# Side-chain requirements of a minibinder against a PilZ domain-containing protein

The site on this PilZ domain-containing protein poses a problem of mixed chemistry. Its strands and adjoining loop place hydrophobic side chains beside charged ones, so a helical binder must cover the former without burying the latter unpartnered.

Target sequence: MFTECEKASVFSLTGVFIAEVRVVDSHMDSMGLIFNEEDMDKVNTESVIVFHDGVQGLVTCKCRLSGRVKISGEEIGEIGNAIYKVPCVIDELIGTEQRRRDLKVRVSLPVILETADSDGKVTHIAAKIKDLSAGGVGLETAVELSVGQIFSFLFETDNDCTRLKGCILWIKKLSGENEPPRYRYGSRFFDMTSYQESMVRKFAFLEQLKKRKTQ

Starting minibinder, 70 residues: MNELADIVLRQVPQVIRLKRKHDAGRFDPDDAEDIKRLIEAGRALLPDGETRVFEIADQMIALVQSLIDQ

Predicted structure:
Amino acid sequence: MFTECEKASVFSLTGVFIAEVRVVDSHMDSMGLIFNEEDMDKVNTESVIVFHDGVQGLVTCKCRLSGRVKISGEEIGEIGNAIYKVPCVIDELIGTEQRRRDLKVRVSLPVILETADSDGKVTHIAAKIKDLSAGGVGLETAVELSVGQIFSFLFETDNDCTRLKGCILWIKKLSGENEPPRYRYGSRFFDMTSYQESMVRKFAFLEQLKKRKTQ
Amino acid sequence: MNELADIVLRQVPQVIRLKRKHDAGRFDPDDAEDIKRLIEAGRALLPDGETRVFEIADQMIALVQSLIDQ
């Protein structure tokens, strides 16, 4: 049922927030929900769950939750936390909130960023786009950028090009000991025209088709 | 191939497009400056061993500049 759903928000039937959970083992209309031990006293057999799906957006369902399996945090890469996997079955689709969820595609596209340093001097930074949607890009660089930093780059397709502008939202250092520096970023575009959004959406759609056929 | 070289060489069709637009009376000097600036940045970042790519970059920069100057 869900293509890219890793998290959800769980509410009571009366709309009281219970927990944010991870979604695992999704298959058709069933999945596992990962709860922290401290939230287990609040879990009800029937709940309203808002699934955060990368394709459909926010998907609200009435669900049944039954049973629980205690899981070591080590099995999911989290040590020291007592967690539970709760089986979940969707009983009813209540609604889907948004239509503005842009397709996000994984890519490996080398680009040169244009940005300003603290003195306002224009600088150019070699970068790689790792994912792309009309809302923004995931970037990778060897040169550390800052949250809030404004950048631009020339986005090229077979038939056209346009300069896209973005803002760094978060940074993660990926390089380990004795490795060249490598940083990953999330970013959002701003001041996008409808034409620019259409160019990016078309590119993302075509890249997704290529990946499905080759992989 | 060096990823910077790939970025520079990727501009060849864009420069051809600029020339085509210029000859058709639809030249946009701001687009031309953007493309020239990208080629110059890529050229400046290239390692010294990319002699052919340097030559192609210099030819593209010269052509784009000549279009701007007209």
């Amino acid at each position: 049922m869900f293509t890219e759903c890793e998290k959800a928000s769980v509410f009571s039937l009366t709309g009281v927030f219970i927990a944010e959970v991870r979604v695992v083992d999704s298959h058709m209309d069933s999945m596992g929900l990962i709860f922290n031990e401290e939230d287990m006293d609040k879990v009800n057999t029937e709940s309203v769950i808002v699934f955060h799906d990368g394709v459909q957006g926010l998907v609200t369902c009435k669900c049944r939750l039954s049973g629980r399996v205690k899981i070591s945090g080590e099995e999911i890469g989290e040590i020291g936390n007592a967690i539970y996997k709760v089986p979940c079955v969707i009983d009813e689709l209540i609604g889907t909130e948004q239509r503005r969820r842009d397709l996000k595609v994984r890519v490996s596209l080398p680009v040169i960023l244009e940005t300003a340093d603290s003195d306002g001097k224009v600088t150019h930074i070699a970068a790689k786009i790792k994912d792309l949607s009309a809302g923004g890009v995931g970037l990778e660089t060897a040169v550390e950028l800052s949250v809030g930093q404004i950048f631009s780059f020339l986005f090229e397709t077979d038939n056209d090009c346009t300069r896209l502008k973005g803002c760094i939202l978060w940074i993660k250092k990926l390089s380990g000991e004795n490795e060249p520096p490598r940083y990953r970023y999330g970013s959002r575009f701003f001041d996008m025209t409808s034409y620019q959004e259409s160019m990016v959406r078309k590119f993302a759609f075509l890249e997704q088709l290529k990946k499905r056929k080759t992989q | 191939m060096n990823e910077l070289a790939d970025i520079v060489l990727r501009q060849v069709p864009q420069v051809i497009r600029l020339k085509r637009k210029h000859d058709a009376g639809r030249f946009d000097p701001d687009d031309a400056e953007d493309i020239k600036r990208l080629i110059e940045a890529g050229r400046a970042l290239l390692p010294d061993g990319e002699t052919r790519v340097f030559e192609i970059a210099d030819q593209m920069i010269a052509l784009v500049q000549s279009l701007i100057d007209q």

All structures and effects on binding are computational predictions, not measurements. Each candidate is built on, and compared with, the best design so far, called the reference. Residues numbered above 100 belong to the target, and the others named belong to the binder.

## 1. R37→N

R37 lies in helix 2 of the starting design, which has no reliable pose from which to read contacts. R37→N is predicted to disfavor binding. The candidate also lacks a reliable pose, leaving the decline unexplained.

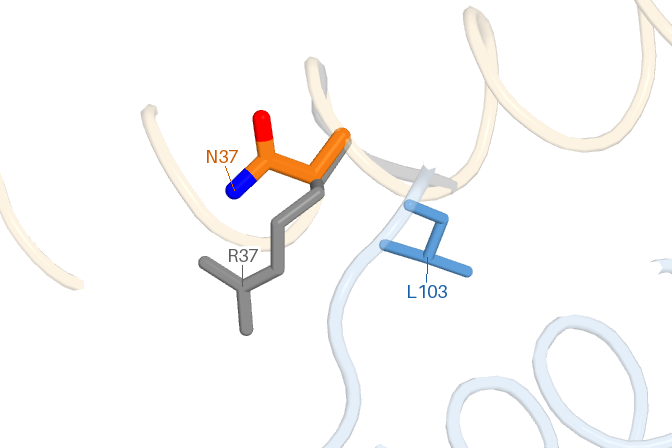
R37→N near target L103, with the old binder laid onto the new pose (old side chain gray, new orange, target residues blue). In every panel, a dashed line is a polar contact in that particular model; the discussion ignores those that don't recur across predictions.

## 2. A41→E

A41, also in helix 2, likewise has no assignable partners. For the A41→E candidate, predicted affinity falls relative to the reference. Its placement stays uncertain, so no contact accounts for the result.

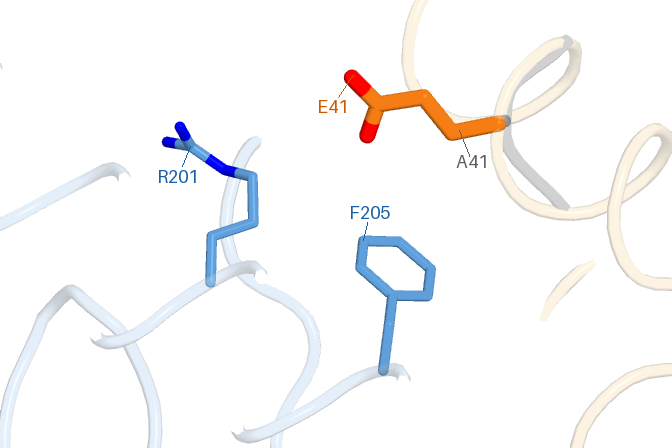
A41→E near target R201 and F205, with the old binder laid onto the new pose.

## 3. E3→D

E3→D shortens an acidic side chain early in helix 1, whose contacts are undefined. The computed verdict is a greatly improved binder, which becomes the reference. In a now credible pose, D3 rests against target P110 and forms a salt bridge with K128. The shorter chain may hold its carboxylate where it can anchor the helix.

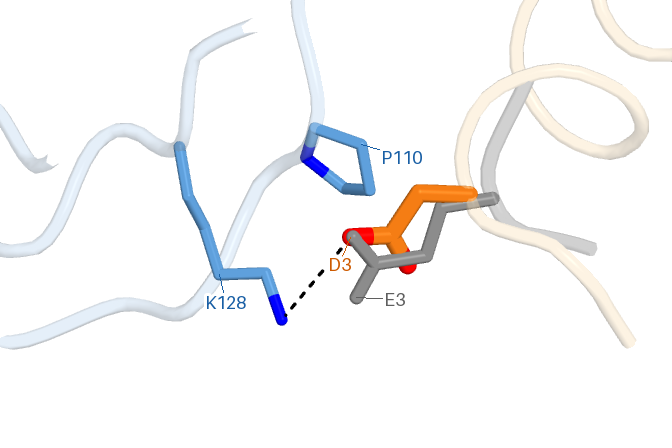
E3→D with target P110 and K128.

## 4. D6→R

D6, in helix 1, only grazes target P110. Reversing its charge with D6→R is predicted to disfavor binding strongly. R6 lies more fully against P110, but binder R17 loses its packing with target D160. Positive charge may be unwelcome near target K128, or the long side chain may shift the helix.

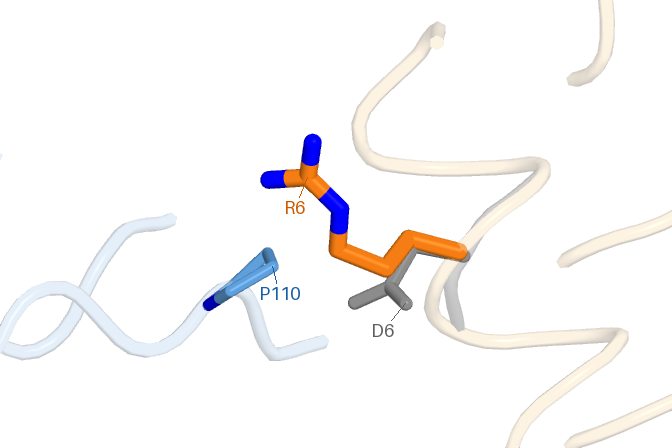
D6→R with target P110.

## 5. Q14→Y + L38→W

Q14 in helix 1 hydrogen-bonds to the backbone of target T157, while L38 in helix 2 contacts I112 and L154. With both made aromatic, predicted affinity falls sharply. No dependable pose remains. The rings may crowd the interface, although this candidate cannot separate their effects.

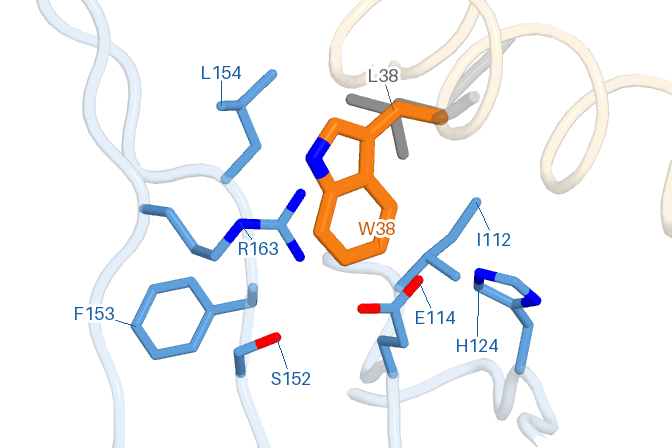
L38→W amid target residues including I112, H124, L154 and R163.

## 6. L4→I

L4→I moves the branch point of a helix 1 side chain that packs against target I112. The modelled verdict is a roughly equivalent binder, and the reference keeps L4. I4 only brushes I112 and A126, while binder L45 gains contact with I112, perhaps in compensation.

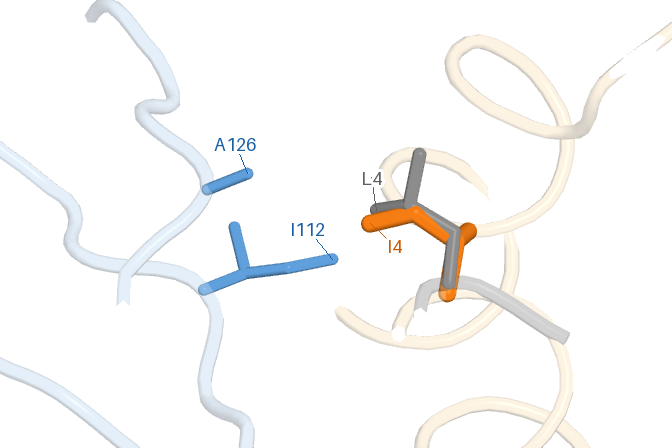
L4→I with target I112 and A126.

## 7. D6→E + L38→V

These edits lengthen the acid that skims target P110 and shorten the hydrophobic residue touching I112 and L154. Together they are predicted to favor binding, and both enter the reference. E6 settles against P110, V38 retains only L154, and binder Q14 gains packing with target E156. Extra reach with preserved charge may help, as may reduced bulk, but neither edit can be credited alone.

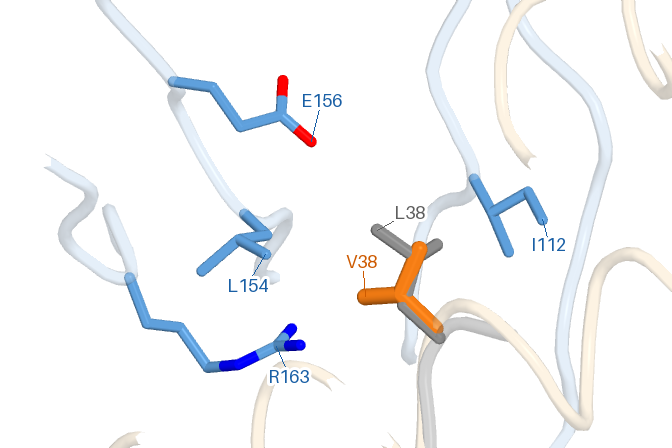
L38→V with target I112, L154, E156 and R163.

## 8. D31→Q

D31, in helix 2, has no persistent partner on the target. For the D31→Q candidate, predicted affinity rises, and the edit is carried forward. Q31 hydrogen-bonds to target D160 and the backbone of C161, and also packs against C161. The longer, neutral amide probably suits this spot because it donates hydrogen bonds where a carboxylate would repel D160.

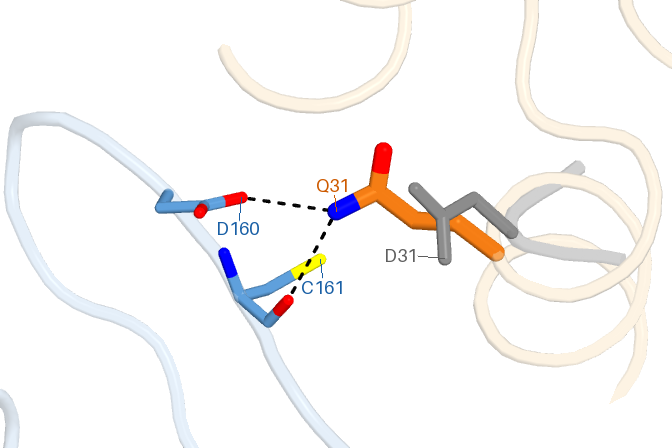
D31→Q with target D160 and C161.

## 9. I7→D + Q31→Y

I7, in helix 1, covers target P110, V111 and I112, while Q31 engages D160 and C161. The computed verdict on replacing both is a severely impaired binder. It can no longer be placed reliably. A charge on the hydrophobic patch and loss of the amide are both plausible causes.

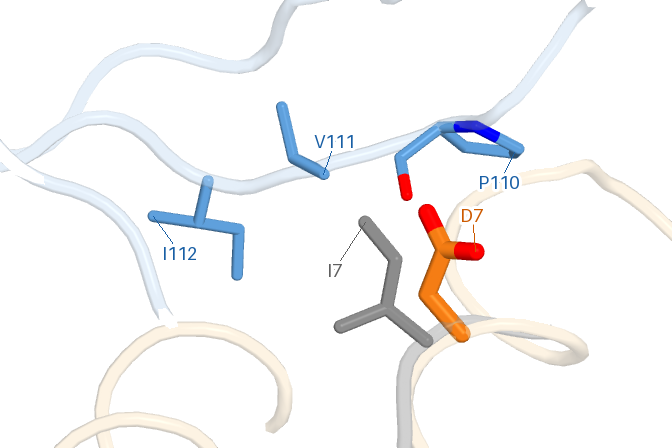
I7→D with target P110, V111 and I112, the candidate laid onto the earlier design's pose.

## 10. R10→Q

R10, in helix 1, hydrogen-bonds to the backbone of target P110 and lies along E156, forming a salt bridge. R10→Q is predicted to disfavor binding. Q10 scarcely reaches E156, and binder Q14 loses target C161, although binder D34 gains L154. Glutamine seems to lack the length and charge to link P110 with E156.

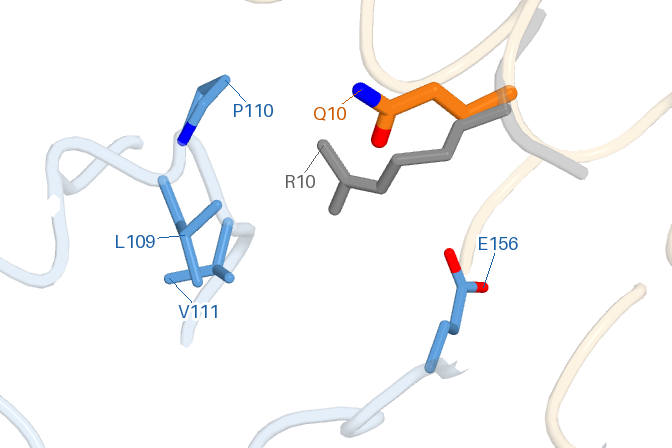
R10→Q with target L109, P110, V111 and E156.

## 11. I7→Y + R10→I

I7 sits on target P110, V111 and I112, one helical turn from R10 and its links to P110 and E156. For this double edit, predicted affinity falls steeply. Y7 keeps the same partners, but I10 merely grazes E156. Binder L4 and R37 gain packing with A126 and E114, respectively, while D3 loses P110, Q14 loses C161 and R17 loses its hydrogen bond to the N159 backbone. The ring may displace the binder, compounding the missing salt bridge.

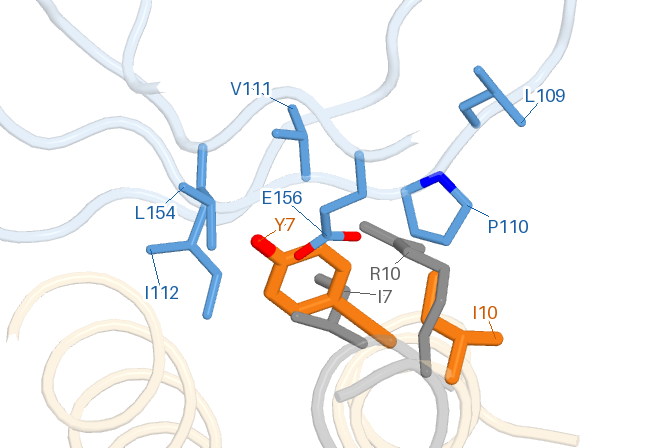
I7→Y + R10→I with target residues including P110, V111, I112 and E156.

## 12. Q14→Y

In the reference, Q14 contacts target E156 and C161 and hydrogen-bonds to the T157 backbone. The modelled verdict on Q14→Y alone is an impaired binder. Y14 preserves these interactions and adds packing and a backbone hydrogen bond with D160, so the contacts do not explain the decline. The larger loss in candidate 5 suggests that L38→W contributes there, though the references differ.

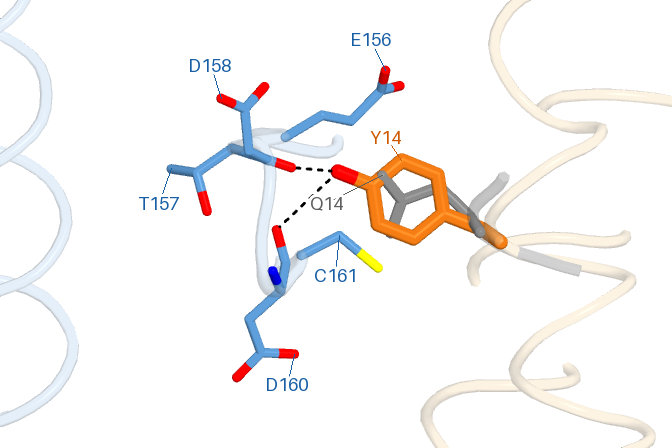
Q14→Y with target E156, T157, D158, D160 and C161.

## 13. R10→N

R10→N substitutes a short amide for the arginine joining target P110 and E156. The edit is predicted to disfavor binding. N10 retains only a marginal contact with E156, as glutamine does, again suggesting a need for reach and positive charge.

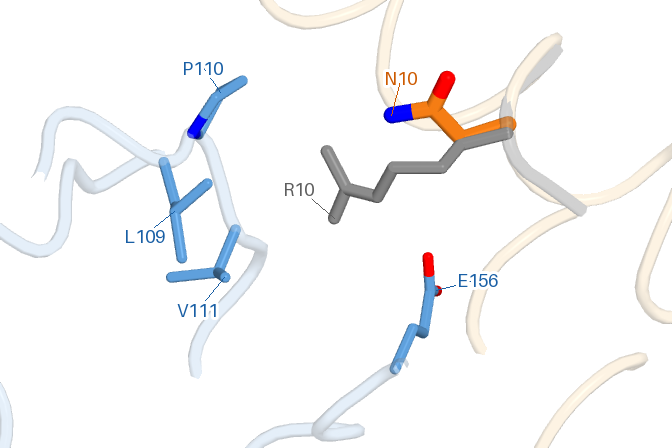
R10→N with target L109, P110, V111 and E156.

## 14. I35→Y + V38→M

In helix 2, I35 touches target C161 and V38 touches L154. With both enlarged, computed affinity falls far below that of the reference. Both positions keep their partners, and Y35 and binder D34 gain L154. However, binder Q14 loses packing with E156 and C161, and R17 loses its bond to the N159 backbone. The combined bulk may lever helix 1 away.

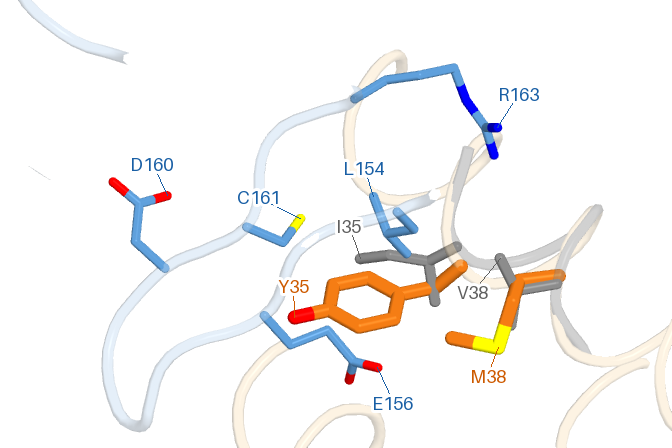
I35→Y + V38→M with target L154, E156, D160, C161 and R163.

## 15. I7→G

I7→G removes the side chain covering target P110, V111 and I112. The predicted verdict is a greatly impaired binder. G7 makes no lasting contact, and binder L4 loses I112. Lost hydrophobic burial is the likely cause, and glycine may also loosen the helix.

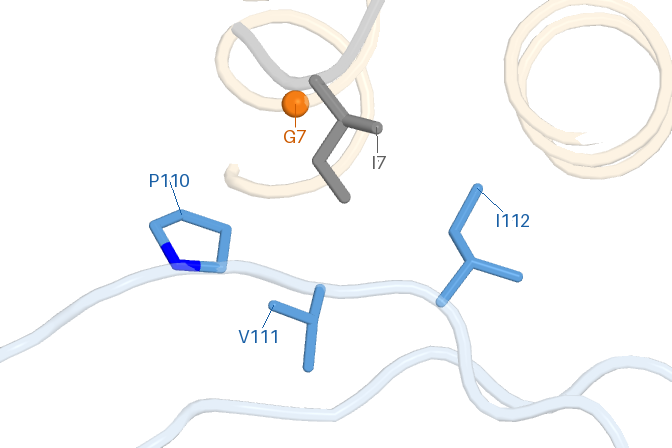
I7→G with target P110, V111 and I112.

## What the predictions favor

Candidate 8 is the best design overall, carrying E3→D + D6→E + D31→Q + L38→V. Its interface is confidently modelled, and its predicted binding is far better than that of the start.

Final sequence: MNDLAEIVLRQVPQVIRLKRKHDAGRFDPDQAEDIKRVIEAGRALLPDGETRVFEIADQMIALVQSLIDQ

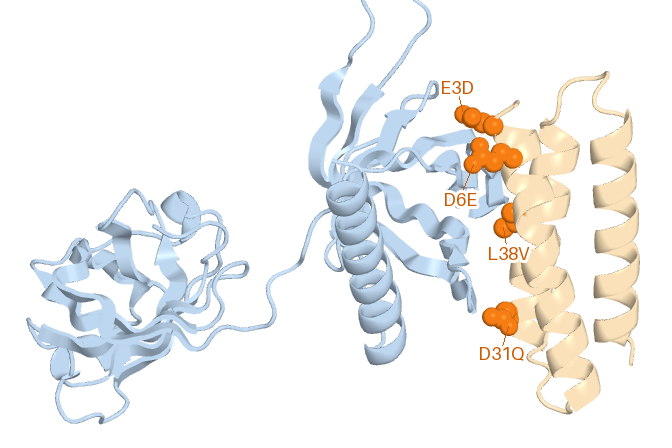
The final complex, with the target pale blue, the binder pale orange and side chains that differ from the start as orange spheres.

On helix 1, the predictions favor a short acid at position 3 for target K128, leucine or isoleucine at 4, isoleucine at 7 over P110 to I112, and arginine at 10 for E156. Glutamine is preferred at 14 and, on helix 2, at 31, where both bond to the target backbone. Glutamate at 6 and valine at 38 are supported only as a pair.

Other modelled contacts complete the interface, though their importance is not isolated. Binder Q11 bonds to E156 and R17 to the backbone of D158 and N159, D34 and R37 form salt bridges with R163 and E114, I35 meets C161, and A41 fits against I112 and H124.

The predictions disfavor arginine at 6, glycine at 7, shorter neutral residues at 10 and tyrosine at 14. Added bulk at 35 and 38 also appears unfavorable, although that evidence comes only from combined edits.